The target is a DUF2513 domain-containing protein from Clostridia.

Target sequence: MNVNEKIISTKTELLETIKQGVNILDYIKDERDIDFVTNAIVIEKNDEDSYYEETAEIVFKSILYYVLFTDGETKTLNRCKEIAKYGINGIDGINKIRDLVANEERANILFKPVEIASEATAKAVFEKLNERLSKI

Starting binder, a nanobody (VHH) of 113 residues: DVQLVESGGGLVQPGGSLRLSCAASESIIRFYSLAWYRQGPGEQRELVAVISRDGTTTYADSVKGRFTISRDNAKNMVYLLMSNLRPEDTAVYYCNRRDGEPWGQGTQVTVSS

The predicted pose of the binder on its target:
């Protein structure tokens, strides 16, 4: 991922760039950059949470596609965090996210795993996601 | 609805081989790491092998070098090739996402002379 002519290729480098106040969404150029950002933020080396962690990454990717490719949206990481917080408030919050992502094709496809999960499972996924987003 | 269907189990002699198959929906195969688990009589279900979304594989120490996990995205299948089977490999084998639900029925593998 290229940020101001510097190649950012590790989680540590990405997190430092975010802490410096850079809007990293401005520098996303392709799907590889999206995959790098979502993996670096959400995935930790603890394999014990693989399902919840992978679903949390997929949901974050859904939100990121929505924010990046929807006209009129605020293209910031803080906007992504705001949307992710809707999901910890039960089915009404999860439905609000679903309605937002429905009109962006890739975001809609990526939201499917949490949409078909039980409410309790979906809430646990969003709790994982929001825990990871709170660190940035 | 998510469906996971295991097959290919059977009775085999020590030293023998079997290939287990797991059919899953495209959404499972495309978006998740997948794993084989096993549960022997009176035991807890244990992780046997993992194939990550990027194709990286990992194995429990007890099966390393004898078992191979693989994935065929075109057929929506995951496989476990088991070689040099031992009586202690006797178990019901399950495939799933890591810590996902629901579980399938499993497929019985019995290794006995």
């Amino acid at each position: 991922m290229n940020v101001n002519e510097k190649i950012i290729s590790t989680k540590t480098e990405l997190l430092e760039t975010i802490k410096q106040g850079v809007n990293i969404l401005d520098y996303i150029k392709d799907e590889r950059d999206i995959d790098f950002v979502t993996n670096a933020i959400v995935i930790e080396k603890n394999d014990e949470d693989s399902y919840y962690e992978e679903t949390a990454e997929i949901v974050f990717k859904s939100i990121l596609y929505y924010v990046l490719f929807t006209d009129g949206e605020t293209k910031t990481l803080n906007r992504c965090k705001e949307i992710a917080k809707y999901g910890i408030n039960g089915i009404d919050g999860i439905n609000k996210i679903r309605d937002l992502v429905a009109n962006e094709e890739r975001a809609n496809i990526l939201f499917k795993p949490v949409e078909i999960a039980s409410e309790a499972t979906a809430k646990a996924v969003f709790e994982k996601l929001n825990e990871r987003l709170s660190k940035i | 609805d998510v469906q996971l269907v295991e097959s290919g189990g059977g009775l085999v002699q020590p030293g023998g081989s079997l290939r287990l198959s797991c059919a899953a929906s495209e959404s499972i195969i495309r978006f998740y790491s997948l794993a084989w688990y096993r549960q022997g009589p009176g035991e807890q279900r244990e992780l046997v092998a993992v194939i990550s979304r990027d194709g990286t594989t990992t194995y429990a120490d007890s099966v390393k070098g004898r078992f191979t996990i693989s994935r065929d995205n075109a057929k929506n299948m995951v496989y476990l090739l088991m070689s040099n089977l031992r009586p202690e490999d006797t178990a019901v084998y399950y495939c799933n996402r890591r810590d996902g639900e629901p579980w399938g029925q499993g497929t019985q593998v019995t290794v006995s002379s």

The site on the target is mostly helical. It includes an acidic stretch (Glu48, Asp49, Glu54, Glu57) interspersed with Ser50, Tyr51, Thr55 and Ile58, and a more hydrophobic segment around Leu110, Pro113 and Ile116. Numbering is sequential along each chain and follows no antibody scheme.

All structures and binding effects described here were computed, and none was measured. Each round applied substitutions to the best binder so far, called the reference.

## Round 1: D54E, R98K, G100A

There was reason to expect that D54E, R98K and G100A together made binding stronger. In CDR3, Ala100 rested against target Tyr51, which glycine had only grazed. Lys98 preserved arginine's contact with target Ser50 and its main-chain hydrogen bond to Tyr51, while binder Asp99 gained a hydrogen bond to the Ser50 backbone. Position 54 in CDR2 had no stable contact before or after.

A methyl group against an aromatic ring is a plausible source of the gain, but no substitution was isolated. All three were carried forward.

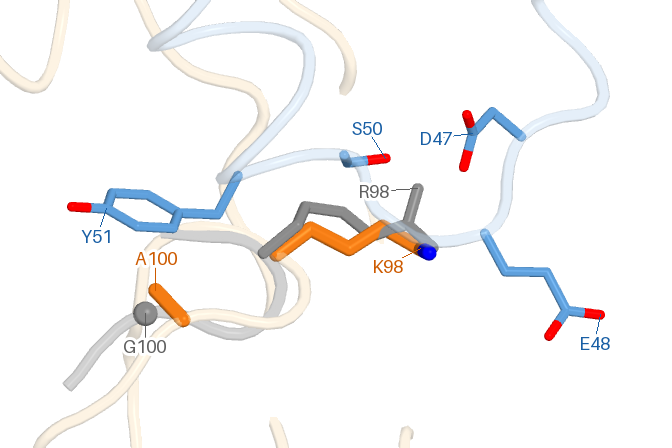
R98K and G100A near target Asp47, Glu48, Ser50 and Tyr51, with old side chains in gray, new ones in orange and target residues in blue. The close-ups each come from a single predicted structure, whose polar contacts are dashed; only those that persist from model to model count as bonds in the text.

## Round 2: R97S

Carrying R97S, the binder was predicted to attach far less firmly. Arg97 in CDR3 had lain against target Tyr51, and the serine variant could not be placed reliably on the target. Arginine's long chain and flat guanidinium group suit an aromatic surface that serine was probably too short to cover. Arg97 stayed.

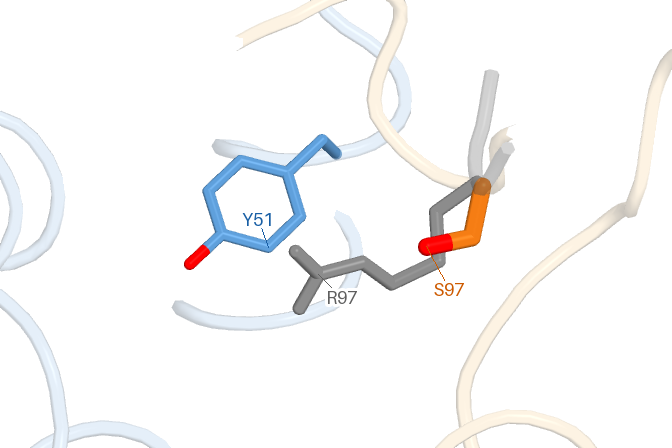
R97S beside target Tyr51, with the variant laid onto the reference pose.

## Round 3: F31K, K98W, A100F

The binder bearing F31K, K98W and A100F was modelled as engaging the target far less tightly than the reference. Phe31 in CDR1 had touched target Ile58 and Leu110, while CDR3 residues Lys98 and Ala100 had met the target around Tyr51. No dependable binding arrangement emerged for the variant. A charge beside hydrophobic residues or crowding by the new rings could have been responsible, and the set was dropped.

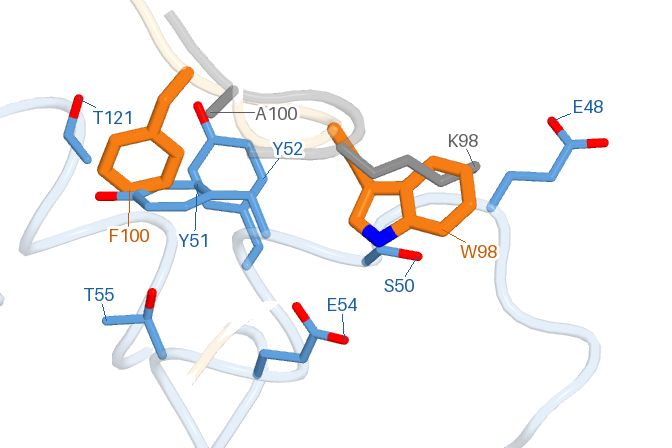
K98W and A100F superimposed on the reference pose, near target Ser50, Tyr51 and Tyr52.

## Round 4: R53W

The R53W mutant looked like a large step backward in predicted binding. Arg53 in CDR2 had formed salt bridges with target Glu54 and Glu57, whereas the variant's position on the target was uncertain. Tryptophan brings bulk without positive charge, which likely made it a poor partner for this acidic patch. The reference was unchanged.

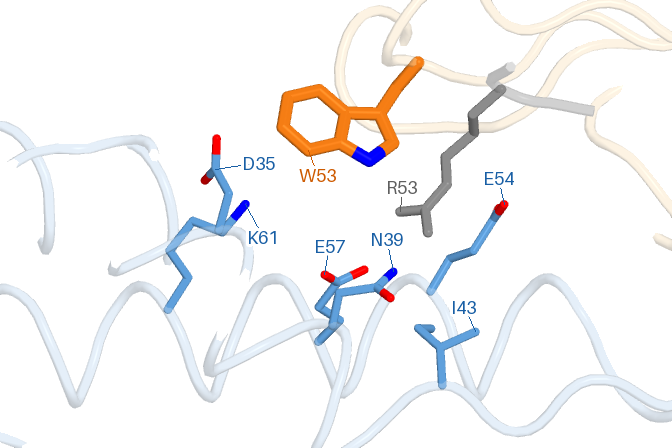
R53W among target residues including Asn39, Ile43, Glu54 and Glu57.

## Round 5: A100L

A100L amounted to a large upgrade to computed binding. Like alanine, this CDR3 leucine sat against target Tyr51, and its larger nonpolar surface may have covered the ring better.

Contacts also shifted elsewhere. Binder Ser33 and Lys98 came against target Asp49, Lys98 and Asp99 gave up their contacts with target Ser50, and binder Arg30 lost a salt bridge to target Glu31. The gain may therefore have reflected a change in seating too. This variant became the reference.

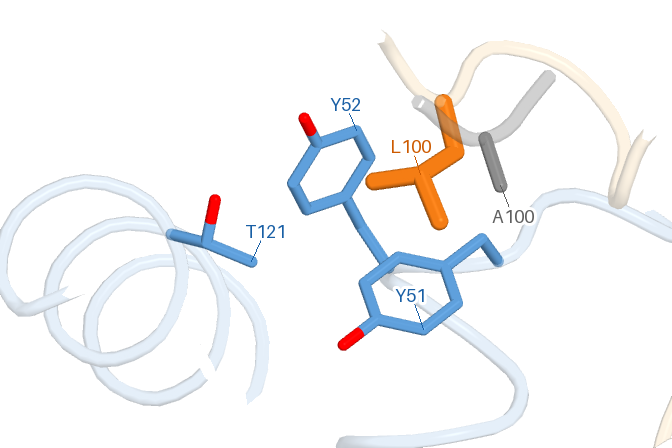
A100L with target Tyr51, Tyr52 and Thr121.

## Round 6: R53Y

R53Y was expected to make binding much weaker. The new CDR2 tyrosine still touched target Glu54 and made a hydrogen bond to Asn39, but the salt bridges to Glu54 and Glu57 were gone. Other binder contacts moved from target Asp49 back toward Ser50, and binder Ile28 reached target Pro113.

Together with the tryptophan result, this suggested that the position needed charge, which a neutral hydrogen bond could not replace. Arg53 was retained.

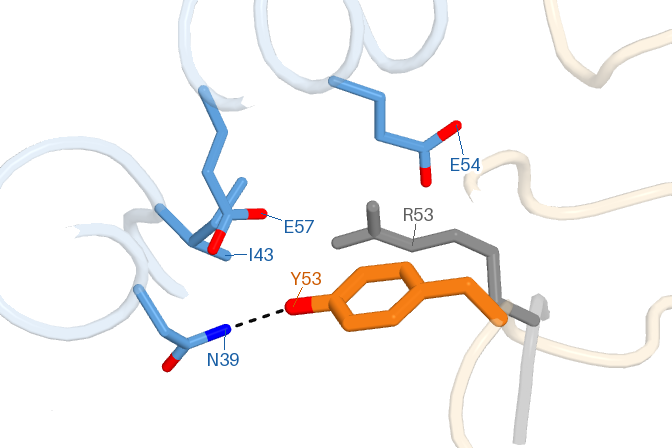
R53Y with target Asn39, Ile43, Glu54 and Glu57.

## Round 7: S33P

With S33P, the binder was predicted to hold the target far less firmly. Ser33 in CDR1 had hydrogen-bonded to target Asp49 and Glu54, engaging the latter through its backbone as well. Proline has neither a hydroxyl nor a backbone NH, and it restricts loop shape, any of which could explain why no convincing complex emerged. Serine stayed.

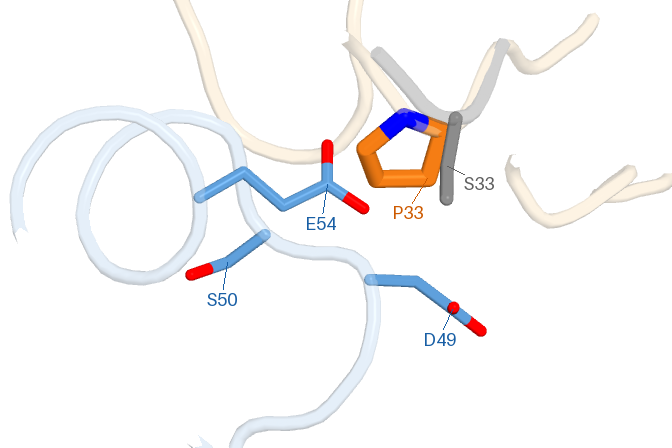
S33P laid onto the reference pose beside target Asp49, Ser50 and Glu54.

## Round 8: F31V, Y32N, L100V

The binder bearing F31V, Y32N and L100V was computed to engage much less tightly than the reference. Tyr32 in CDR1 had nestled among target Tyr51, Glu54, Thr55 and Ile58, with a hydrogen bond to Thr55. Binder Phe31 had met target Ile58, and Leu100 had met target Tyr51.

The variant had no reliable placement and was discarded. Shrinking all three side chains probably removed too much packing surface, although their separate contributions were unresolved.

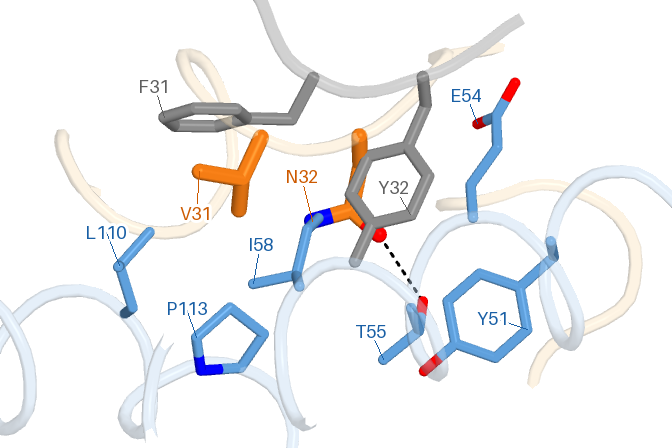
Y32N and F31V near target Tyr51, Glu54, Thr55, Ile58, Leu110 and Pro113.

## Round 9: F31L

F31L counted as an upgrade to predicted binding. Leucine in this CDR1 position lay against target Ile58, just as phenylalanine had, so the contacts did not explain the gain. A flexible aliphatic side chain may simply have fitted the isoleucine better than a rigid ring. Leu31 was carried forward.

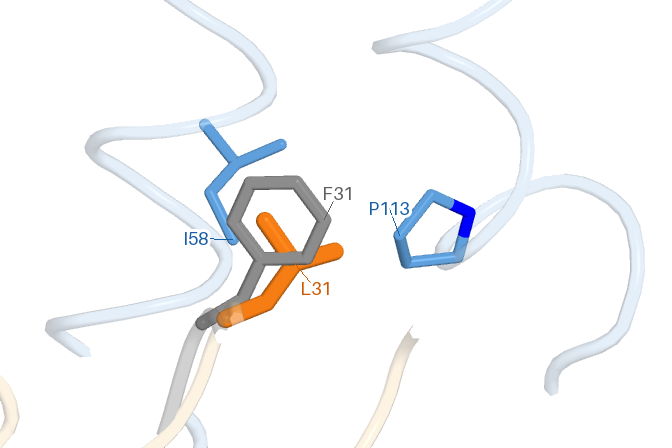
F31L beside target Ile58 and Pro113.

## Round 10: L100A

There was reason to expect weaker binding from L100A. Alanine still touched target Tyr51, but binder Ser33 and Val50 lost their contacts with target Asp49, while Lys98 and Asp99 returned to target Ser50. This partly reversed the shift of round 5 and supported the idea that leucine seated this version of CDR3 better. The reference kept Leu100.

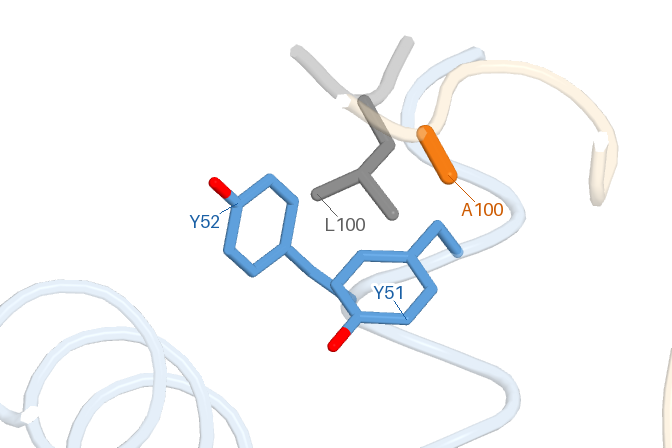
L100A beside target Tyr51 and Tyr52.

## Round 11: I29L

Carrying I29L, the binder was predicted to attach less firmly. Neither isomer at this CDR1 position made lasting contact with the target, so the effect was presumably indirect, perhaps through loop shape. Binder Ser33 and Val50 again let go of target Asp49, while Ile28 gained contact with target Lys112 and Lys98 with target Ser50. The variant was set aside.

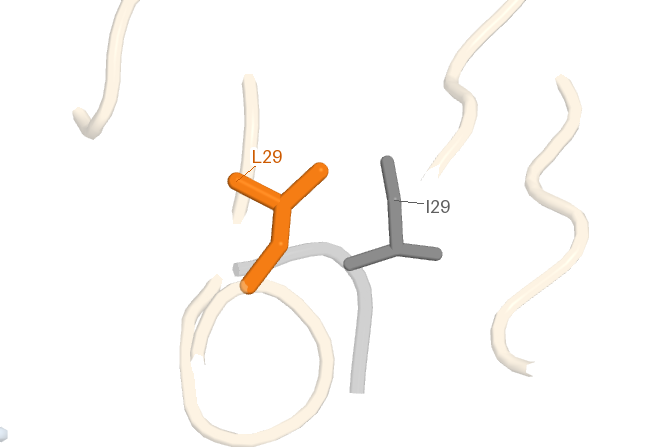
I29L, with no target residue close enough to be drawn.

## Round 12: I29L, D99G, L100A

The binder bearing I29L, D99G and L100A was modelled as engaging more tightly than the reference. Leu29 remained out of steady contact, and Ala100 stayed against target Tyr51. Asp99 had only brushed target Ser50 and Tyr52, and Gly99 was similarly peripheral near target Asp49, Tyr51 and Tyr52. Binder Tyr32 gained contact with target Pro113, and Lys98 formed a main-chain hydrogen bond with target Ser50, although Ser33 and Val50 lost target Asp49.

I29L and L100A had each been unfavorable alone on the same reference, which pointed to D99G as the difference in this combination. Glycine's backbone freedom may have let CDR3 settle differently, but D99G was not tried alone. All three entered the reference.

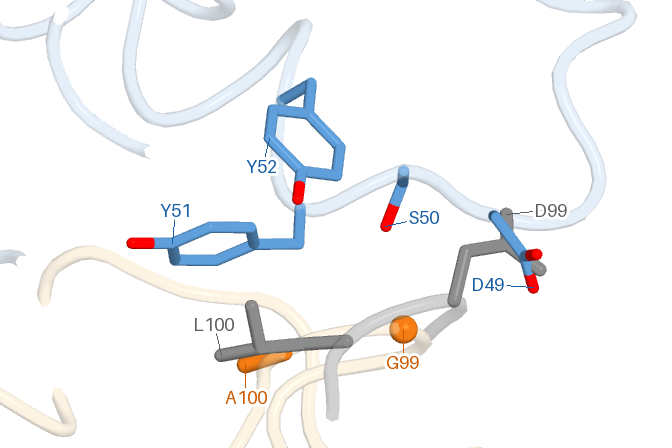
L100A and D99G with target Asp49, Ser50, Tyr51 and Tyr52.

## Round 13: R97Q

The R97Q mutant looked like a step backward in the predictions. Glutamine maintained the CDR3 contact with target Tyr51, while binder Val2 lost target Ile116 and Ile28 gained target Lys112. A shorter, neutral amide probably complemented the aromatic ring and its acidic surroundings less well than arginine, which was kept.

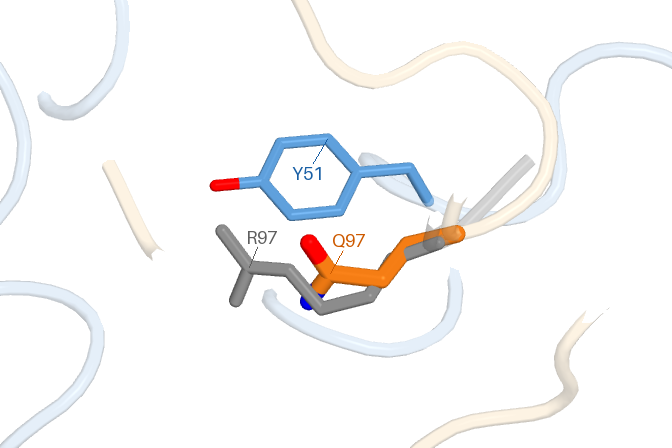
R97Q beside target Tyr51.

## Round 14: I28F, L34M, G99N

Taken together, I28F, L34M and G99N were about neutral for computed binding. In CDR1, Ile28 had touched target Pro113, and Phe28 extended this to Lys112 and Ile116. Binder position 34 stayed out of steady contact, and Asn99, like glycine, merely skimmed the target.

Binder Lys98 gained a salt bridge to target Asp47 but exchanged its main-chain bond to Ser50 for packing, and binder Val2 lost target Ile116. Gains and losses may have cancelled, and the reference stood.

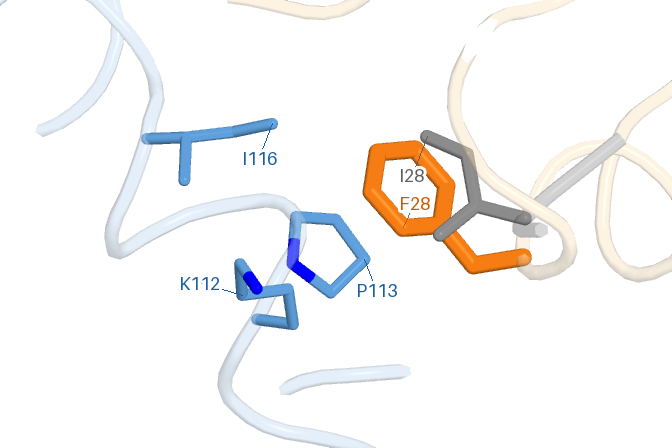
I28F with target Lys112, Pro113 and Ile116.

## Round 15: R97S

R97S, applied to the current reference, was expected to make binding far weaker. Serine scarcely reached target Tyr51, against which arginine had rested. Binder Asp1 and Val2 also lost target Ile116, and Ile28 lost target Pro113, although Lys98 gained packing against target Ser50. These wider losses suggested that Arg97 helped orient the whole binder, and it was again retained.

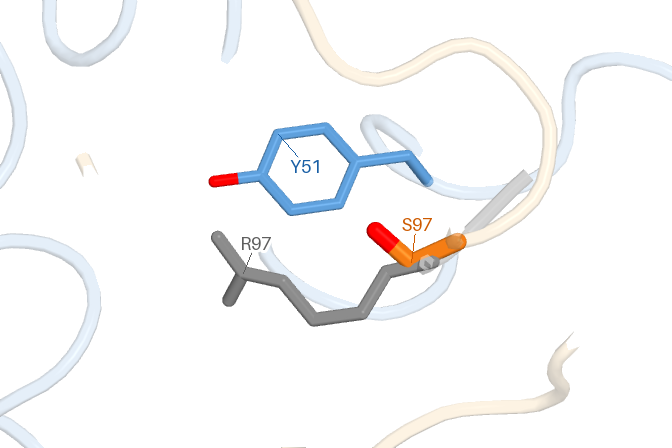
R97S beside target Tyr51.

## Round 16: Y32L

With Y32L, the binder was predicted to attach much less firmly. This CDR1 tyrosine had spanned target Tyr51, Glu54, Thr55, Ile58 and Pro113 and hydrogen-bonded to Thr55. Leucine reached only Tyr51. A new contact from binder Ile28 to target Ile116 and a hydrogen bond from Arg97 to target Tyr51 apparently could not make up for the missing ring and hydroxyl. Tyr32 stayed.

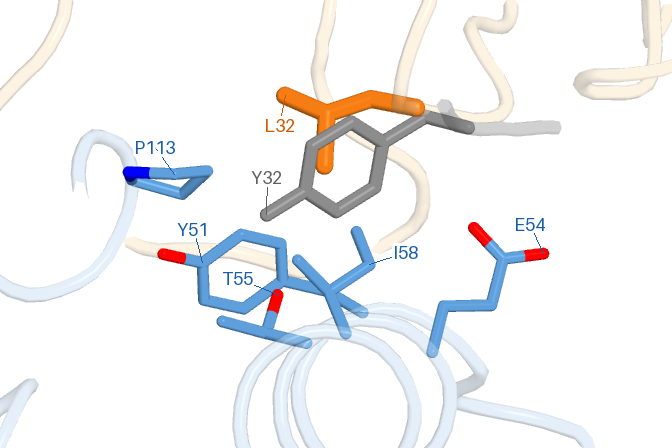
Y32L among target Tyr51, Glu54, Thr55, Ile58 and Pro113.

## Round 17: L34M

The binder bearing L34M was computed to engage more tightly than the reference. Neither residue at this CDR1 position touched the target consistently. Binder Ile28 gained target Lys112 and Val2 lost target Ile116, an exchange that did not clearly explain the result. Methionine may have adjusted packing beneath the loop, a benefit possibly masked by its companions in round 14. L34M was kept.

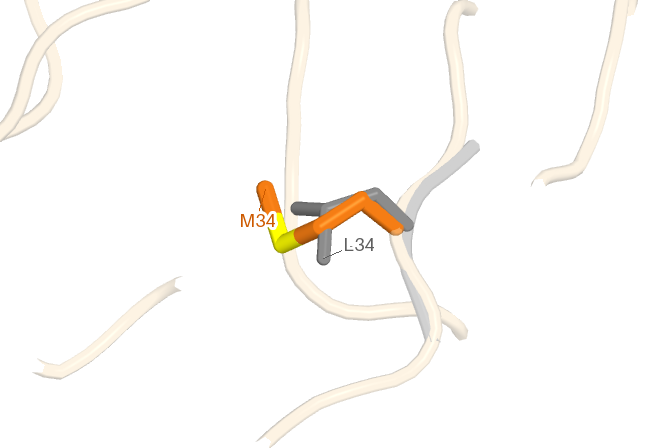
L34M, with no target residue near enough to be shown.

## The resulting design

The round 17 variant was the best overall, with far better predicted binding than the start and a confidently modelled interface. It carried I29L, F31L, L34M, D54E, R98K, D99G and G100A.

Final sequence: DVQLVESGGGLVQPGGSLRLSCAASESILRLYSMAWYRQGPGEQRELVAVISREGTTTYADSVKGRFTISRDNAKNMVYLLMSNLRPEDTAVYYCNRKGAEPWGQGTQVTVSS

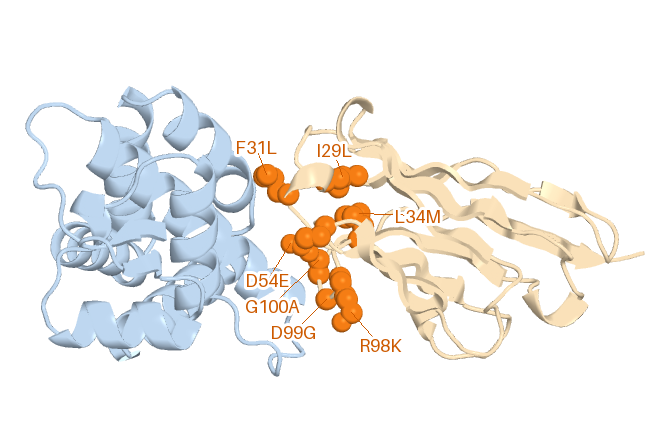
The whole final complex, with the target in pale blue, the binder in pale orange and side chains that differ from the start as orange spheres.

## What this target wants

The predictions favored an interface built on binder Tyr32, Ser33, Arg53 and Arg97. These supplied, respectively, a ring and hydroxyl around target Thr55, a small hydrogen-bond donor for target Glu54, a positive charge for target Glu54 and Glu57, and a long cationic side chain against target Tyr51. Leucine at binder position 32, proline at 33, neutral aromatics at 53 and shorter neutral residues at 97 were all disfavored.

Around that core, they favored leucine at binder position 31 against target Ile58, and a nonpolar residue at 100 against target Tyr51, beside the main-chain hydrogen bond from Lys98. Leucine was preferred at 100 next to Asp99, while alanine served in combination with Gly99 and Leu29. Binder Asp1, Glu26 and Ile28 covered the edge from target Lys112 to Ala117, and Met34 appeared to help indirectly. The predictions argued against shrinking binder positions 31, 32 and 100 together, and against combining a charge at 31 with bulky aromatics at 98 and 100.